# Designing a nanobody against a putative quinol monooxygenase

The target is a putative quinol monooxygenase from Microbacteriaceae, possibly a single domain of it: MTSAHQGQQKILFAEFTARRGHEEEVNELLIGLTQQVRQEPGCVAFLPHRLAENAAKFFVYEIYRDDAAFEQHISAPYGLEFNTRLTPLIEEDASQLTWLRSIE

The starting nanobody, numbered sequentially like the target: EVQLAESGGGLVEPGGSLRLSCAASGRTFSIFQMGWGRQAPGKQRELVATISTLGNTVYVDSVKGRFTISRDNAKNTVYLQMNSLKPEDTAVYYCNALYFDEGSNFQSSWGQGTQVTVSS

Computed backbone of the complex, before any changes:
């Protein structure tokens, strides 16, 4: 069972709220990040959204193949760039990540 | 929780240099990004330099070529070498860390800040 020693997929969503007047700038930053993240070999899904009832709130559904894929993702230079530019534009201190567990 | 302690601020003439230090303590093994932010009077706090645990760095345009962030992973300490300082660099400088807490929740911590004043 050597494959059973690999970690399970890392499934999460990220949330953040653009400060008033910065909604489109956050949107553009996230579009750019999305293009980079989807090219990661370990990225299974990276699906950015804005809440339908509140266009200032962003929600990103993410899946990475395993722990190592996620570590590579959070260490990427373009992610560091995104986090750095995002901070003054959002109400939170940083992206808010919530881990998910598949019910299947 | 991660605690951050900054030092190294002060008064310096334009064109001068300062080196800031920030030591992280507490649950430091889960930190994946550290950085320096600054807040000038009447402005929002902004990150100006960040560094990952792998040594990748990001700088905002206003400090590129003048500021250098570095890290001593053994000491969980981050440094900001600030050269060619300008009056517009005057601000309170804050250390920042991004990490996962005990529940694997993403967290951002800021230090208490150190004043940097650039004035002739």

Every structure and outcome here comes from computer prediction, and none has been measured.

## CDR3 and CDR2 contacts

Would leucine in place of Phe106 give a better binder than the starting design? This CDR3 residue rests against the target's Ala94, Ser95 and Leu97.

Result: Yes, a much better one is predicted, and it becomes the template, the design that later candidates build on and are compared with. Leucine keeps all three partners, while the binder's Leu98, Phe100 and Ser104 gain contacts. The smaller side chain may let the whole loop settle closer.

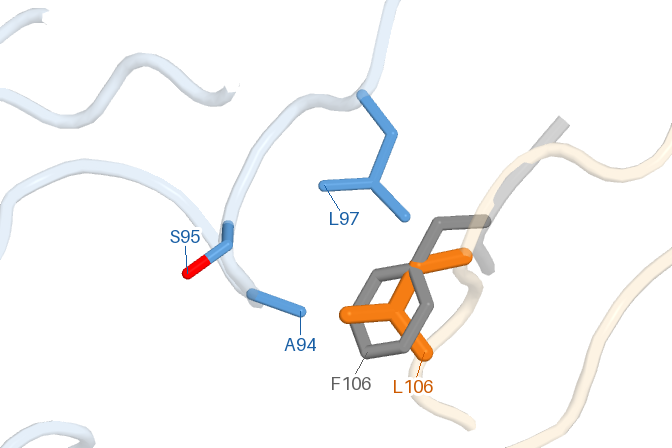
Leucine replacing Phe106 beside Ala94, Ser95 and Leu97, with the old side chain gray, the new one orange and target residues blue. Dashes in these pictures mark polar contacts in a single prediction; the text counts only contacts that most of the models share.

Does histidine in place of Thr53 outperform the template? This CDR2 threonine has no consistent contact with the target.

Result: Yes, it is predicted to bind better and becomes the template. Histidine lies against the target's Ser75 and hydrogen-bonds to it, probably because its polar ring reaches farther.

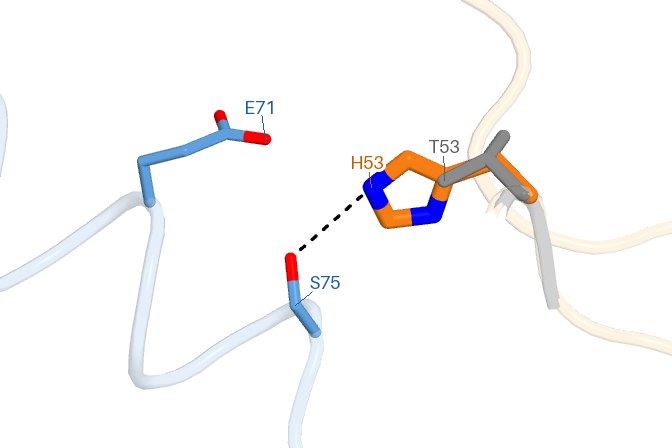
Histidine replacing Thr53, with the target's Glu71 and Ser75.

Is binding worse or better with valine in place of Ile51, isoleucine in place of Ser104 and tryptophan in place of Asn105? Ile51 and Asn105 graze the target's Leu80 and Leu97, respectively. Ser104 touches its Trp99 and makes a backbone hydrogen bond to it.

Result: Much worse, by prediction. The Trp99 contacts survive and the binder's Asn56 gains a hydrogen bond, but His53 loses hold of Ser75. That loss may matter, though no single substitution can be blamed.

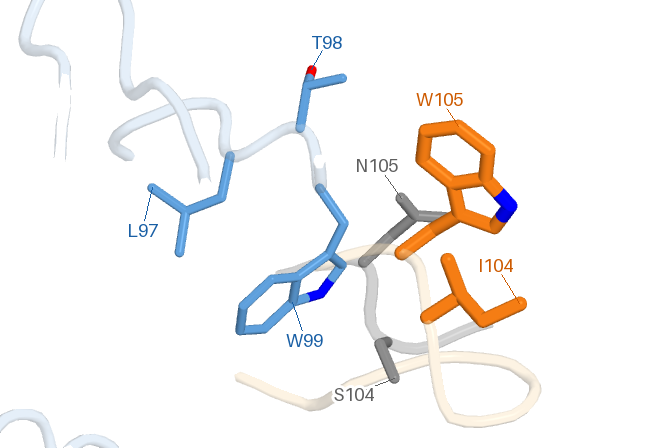
Isoleucine at 104 and tryptophan at 105, with the target's Leu97, Thr98 and Trp99.

## Facing the target's helices

Does a candidate with tyrosine in place of Val58, tryptophan in place of Tyr59 and asparagine in place of Leu98 retain, exceed or fall short of the template's binding? Val58 meets the target's Leu80, Glu81 and Thr84, Tyr59 brushes its Arg85, and Leu98 touches its Asn83.

Result: It falls far short in the prediction. No reliable binding arrangement emerges, so contacts cannot show why.

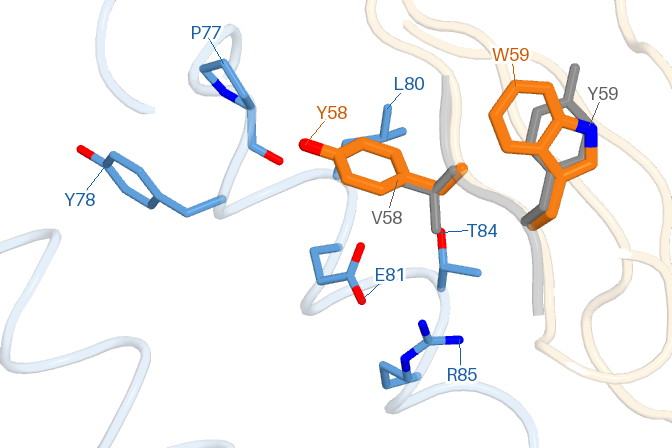
Tyrosine at 58 and tryptophan at 59, overlaid on the template's pose near the target's Leu80, Glu81, Thr84 and Arg85.

Is binding worse with isoleucine in place of Phe32? This CDR1 ring leans on the target's Ile74.

Result: No, predicted binding is comparable, and the template stays. Isoleucine only skims Ile74, and the binder's Leu106 loses Ser95, so neither contact seems essential.

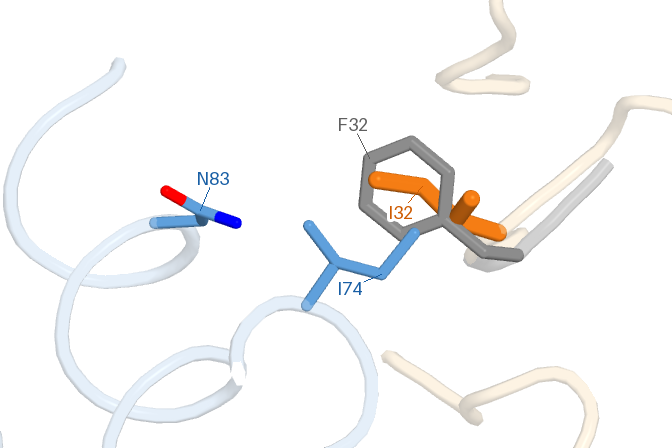
Isoleucine replacing Phe32, with the target's Ile74 and Asn83.

Would methionine in place of Leu54, phenylalanine in place of Leu98 and tryptophan in place of Phe100 give a better binder? The leucines touch the target's Ser75 and Asn83, respectively, while Phe100 sits against its Phe70, Ile74 and Leu97.

Result: No, a much worse one is expected, with no dependable pose. Two larger rings might crowd CDR3, but the three effects cannot be separated.

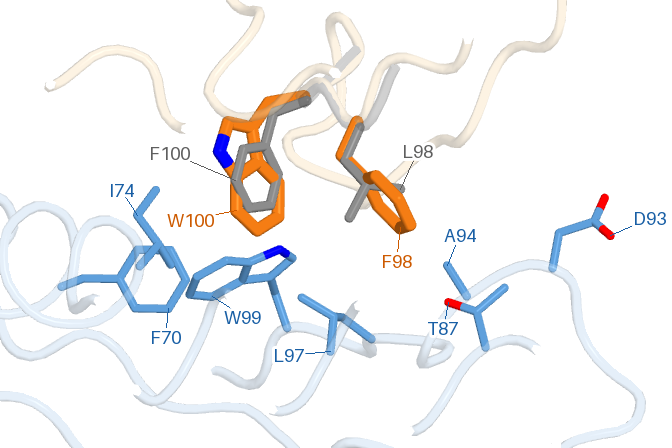
Tryptophan at 100 and phenylalanine at 98, with target residues including Phe70, Ile74, Leu97 and Trp99.

## Along the strand and the neighboring helices

Does arginine in place of Ser104 outperform the template? The serine touches the target's Trp99 and bonds to it through the backbone.

Result: No, they are predicted to perform alike, and serine stays. Both interactions persist, although arginine brings its positive charge near the target's Lys10. A backbone bond needs no particular side chain, which may explain the tolerance.

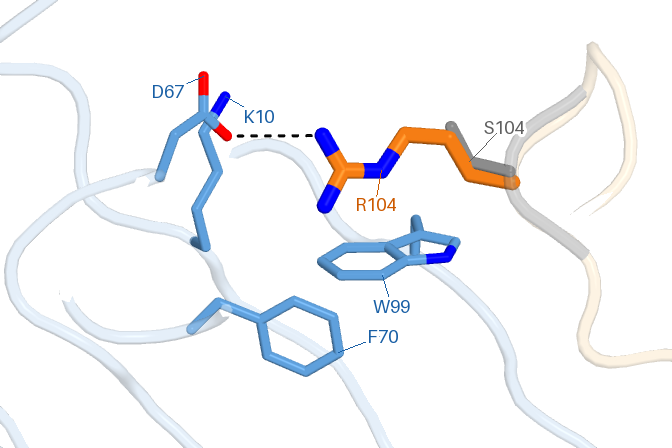
Arginine replacing Ser104, with the target's Lys10, Asp67, Phe70 and Trp99.

Is binding worse or better with valine in place of Phe100? The ring covers the target's hydrophobic Phe70, Ile74 and Leu97.

Result: Predicted binding is much worse. Valine makes only a glancing contact with Ile74, and the binder's Ser108 loses Asp93. Valine is probably too short to cover this patch.

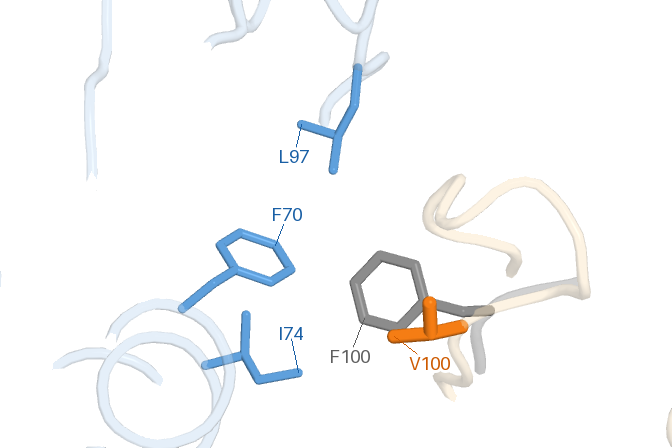
Valine replacing Phe100, with the target's Phe70, Ile74 and Leu97.

Does phenylalanine in place of Val58 retain, exceed or fall short of the template's binding? Valine lies along the target's Leu80, Glu81 and Thr84.

Result: It roughly retains the predicted binding, and the template is unchanged. The ring also reaches Arg85, and the binder's Glu46 meets Pro88. There appears to be room here, but extra contact brings no clear gain.

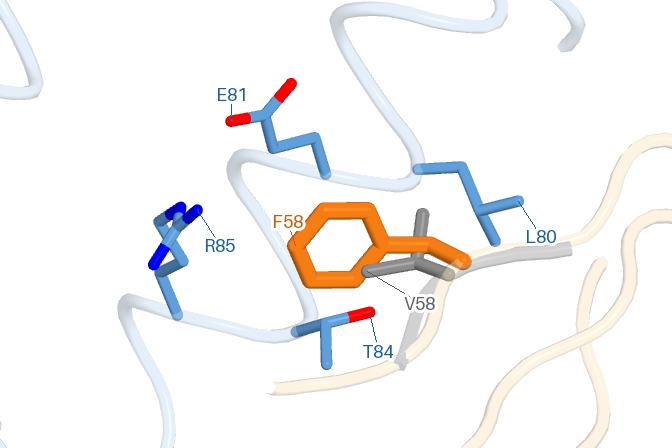
Phenylalanine replacing Val58, with the target's Leu80, Glu81, Thr84 and Arg85.

Is binding worse with tryptophan in place of Leu106? Leucine fits against the target's Ala94, Ser95 and Leu97.

Result: Yes, much worse in the model. Tryptophan trades Ala94 for Ile74. The binder's Asn105 gains a hydrogen bond, but Gln33 and His53 lose theirs to the target's Asn83 and Ser75. Since leucine also beats phenylalanine, large rings probably disturb the fit.

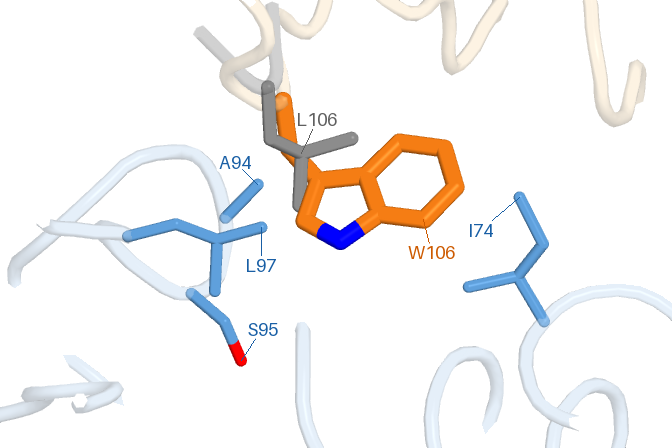
Tryptophan replacing Leu106, with the target's Ile74, Ala94, Ser95 and Leu97.

## Around Ile74, Ser75 and Leu80 of the target

Would methionine in place of Phe32 give a better binder? The phenylalanine contacts the target's Ile74.

Result: No, a worse one is predicted. Methionine finds no lasting partner and the pose shifts. The binder's Gln33 leaves Leu80 and Asn83 for Thr84, which its Leu47 no longer touches. Perhaps a flexible chain steadies CDR1 less well than phenylalanine or isoleucine.

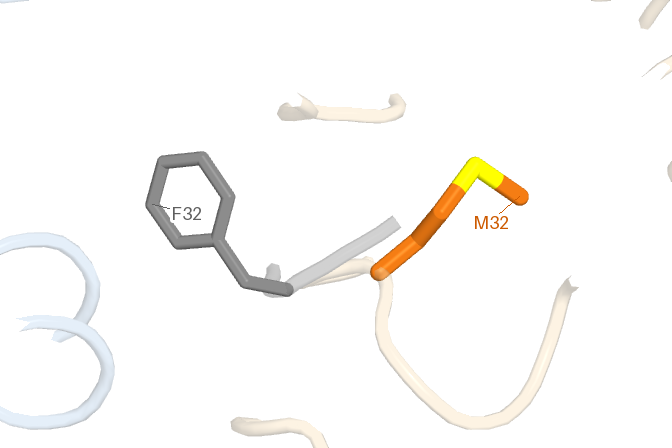
Methionine replacing Phe32, with the old binder overlaid on the new pose and no target residue near enough to draw.

Does leucine in place of Thr57 outperform the template? This CDR2 threonine only brushes the target's Leu80.

Result: No, it is predicted to underperform badly. Leucine makes the same faint contact, so the interface does not explain the drop.

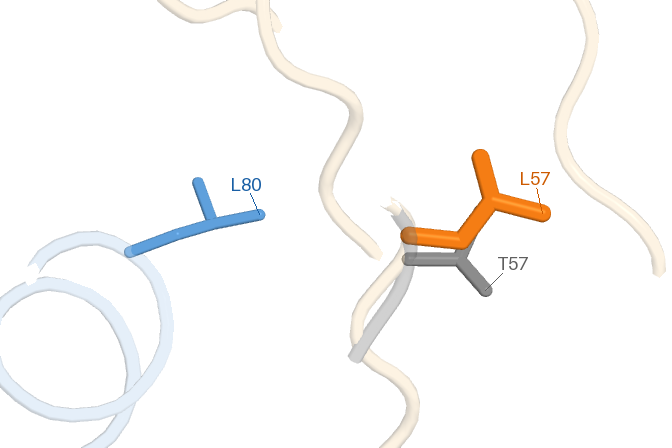
Leucine replacing Thr57, with the target's Leu80.

Is binding worse or better with aspartate in place of His53? Histidine touches and hydrogen-bonds to the target's Ser75.

Result: Worse, as modelled. Like the original threonine, aspartate holds no consistent contact, suggesting that both lack the necessary reach.

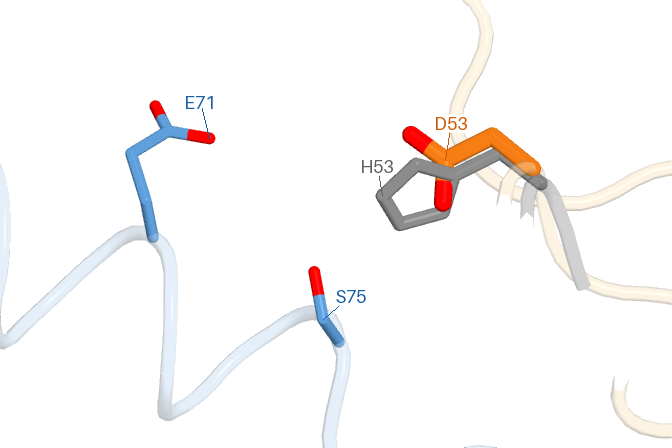
Aspartate replacing His53, with the target's Glu71 and Ser75.

Does leucine in place of Phe100 retain, exceed or fall short of the template's binding? The ring's partners are the target's Phe70, Ile74 and Leu97.

Result: It is expected to retain about the same binding, and phenylalanine stays. Leucine only grazes Phe70 and Ile74, yet avoids valine's penalty. Its extra length may suffice, though the contacts hardly explain so large a difference.

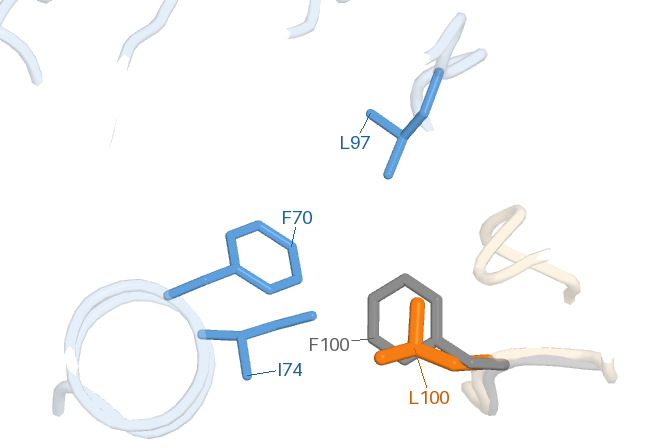
Leucine replacing Phe100, with the target's Phe70, Ile74 and Leu97.

## CDR2 and its surroundings

Is binding worse with tyrosine in place of Asn56, tryptophan in place of Thr57 and glutamate in place of Val58? Asn56 touches the target's Pro77, Thr57 skims its Leu80, and Val58 meets its Leu80, Glu81 and Thr84.

Result: Yes, far worse by prediction, with no trustworthy pose. Glutamate could repel the target's Glu81, but either other substitution could also be responsible.

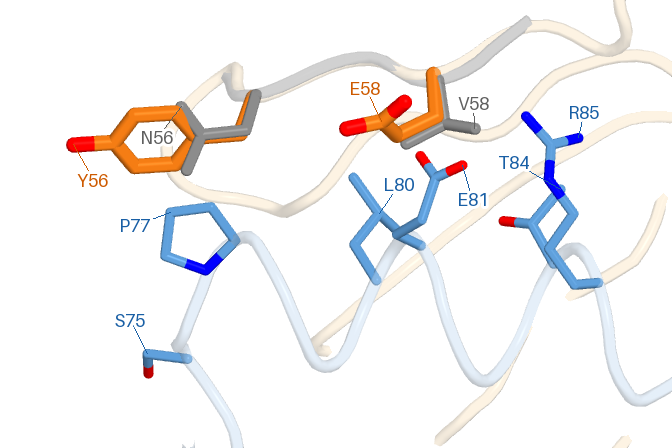
Glutamate at 58 and tyrosine at 56, overlaid on the template's pose near the target's Pro77, Leu80 and Glu81.

Would prolines in place of Ile51 and Tyr59, with methionine in place of Leu106, give a better binder? The first two lightly touch the target's Leu80 and Arg85, respectively, while Leu106 meets its Ala94, Ser95 and Leu97.

Result: No, a far worse one is predicted, and the model finds no convincing placement. Prolines may disrupt the strands flanking the CDR2 turn, so this says little about methionine.

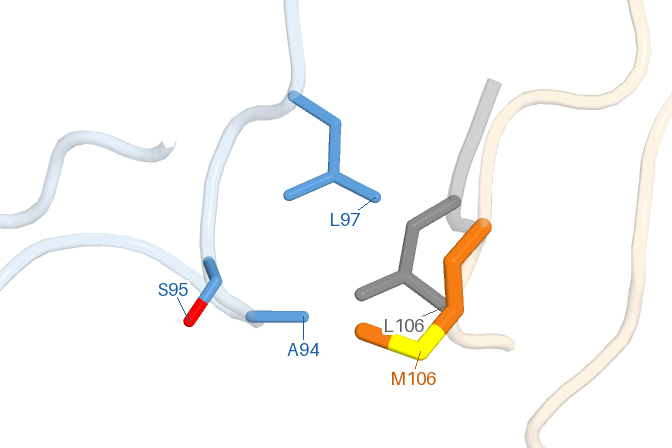
Methionine at 106, overlaid on the template's pose beside the target's Ala94, Ser95 and Leu97.

Does glycine in place of Ser52 outperform the template? The serine rests on the target's Leu80.

Result: No, it underperforms in the prediction. Without a side chain, the contact nearly vanishes, and the loop may also become looser.

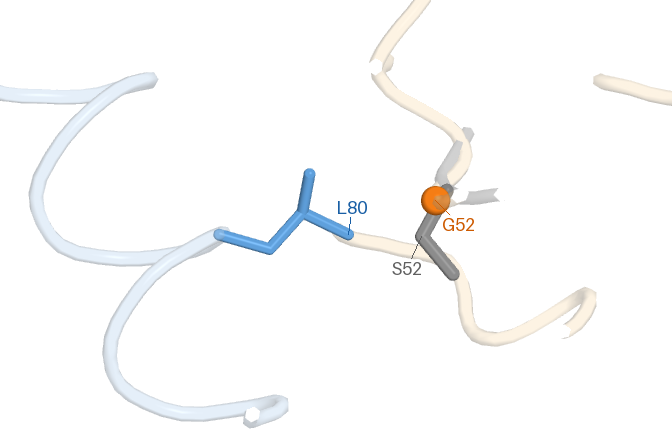
Glycine replacing Ser52, with the target's Leu80.

Is binding worse or better with asparagine in place of Ser52, phenylalanine in place of Val58 and arginine in place of Ser104? Ser52 touches the target's Leu80, Val58 its Leu80, Glu81 and Thr84, and Ser104 its Trp99.

Result: Predicted binding is better, and all three enter the template. The old contacts remain, Asn52 adds a hydrogen bond to the backbone of the target's Ser75, and Phe58 reaches its Arg85. The substitutions at 58 and 104 each changed little alone, which points toward Asn52, but it is never tested separately and the three may cooperate.

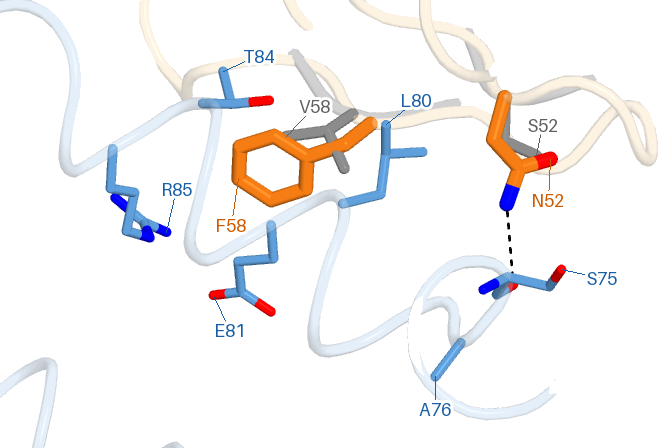
Phenylalanine at 58 and asparagine at 52, with target residues including Ser75, Leu80, Glu81, Thr84 and Arg85.

Does valine in place of Leu54 retain, exceed or fall short of the template's binding? Leucine lies against the target's Ser75.

Result: It roughly retains the predicted binding, so leucine stays. Valine still touches Ser75, and the binder's His53 gains contact with Ile74 and a hydrogen bond to Glu71, without clear benefit. Either aliphatic side chain seems adequate.

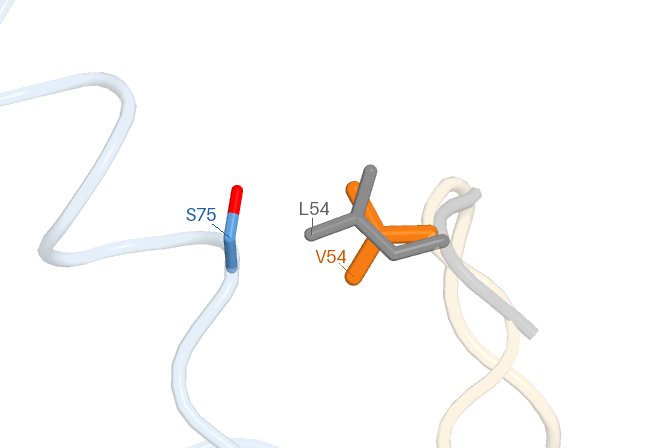
Valine replacing Leu54, with the target's Ser75.

## What the target wants

The best design carries Asn52, His53, Phe58, Arg104 and Leu106. It has a confidently modelled interface and is predicted to bind far better than the starting nanobody: EVQLAESGGGLVEPGGSLRLSCAASGRTFSIFQMGWGRQAPGKQRELVATINHLGNTFYVDSVKGRFTISRDNAKNTVYLQMNSLKPEDTAVYYCNALYFDEGRNLQSSWGQGTQVTVSS

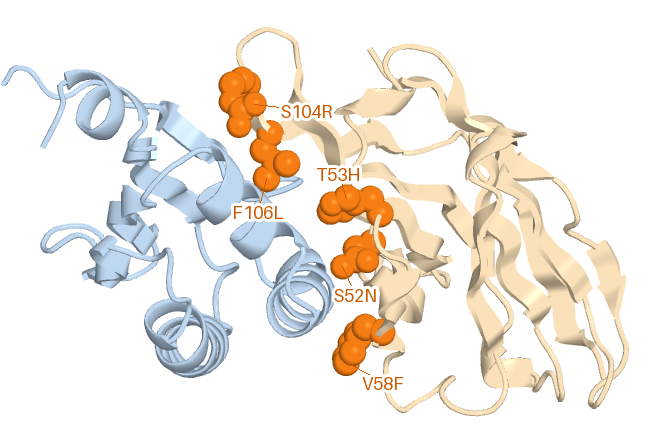
The final complex, with the target pale blue, the binder pale orange and side chains that differ from the start as orange spheres.

In CDR3, the predictions favor hydrophobic side chains of the proper size. Position 106 prefers leucine to large rings against the target's Ala94, Ser95 and Leu97. Position 100 takes phenylalanine or leucine at the Phe70 and Ile74 patch, while valine appears too small. Position 104 bonds to the target's Trp99 through its backbone and accepts serine or arginine.

In CDR2, they favor polar groups that reach the target's Ser75: histidine at 53 and, less certainly, asparagine at 52. Position 54 accepts leucine or valine, and 58 accepts valine or phenylalanine along the Leu80 helix. In CDR1, phenylalanine or isoleucine suits 32, and Gln33 hydrogen-bonds to the target's Asn83 in the best design.

The predictions argue against methionine at 32, glycine at 52, aspartate at 53 and leucine at 57. Combinations that bring several bulky rings or prolines into these loops also fare poorly, though their individual effects remain unknown.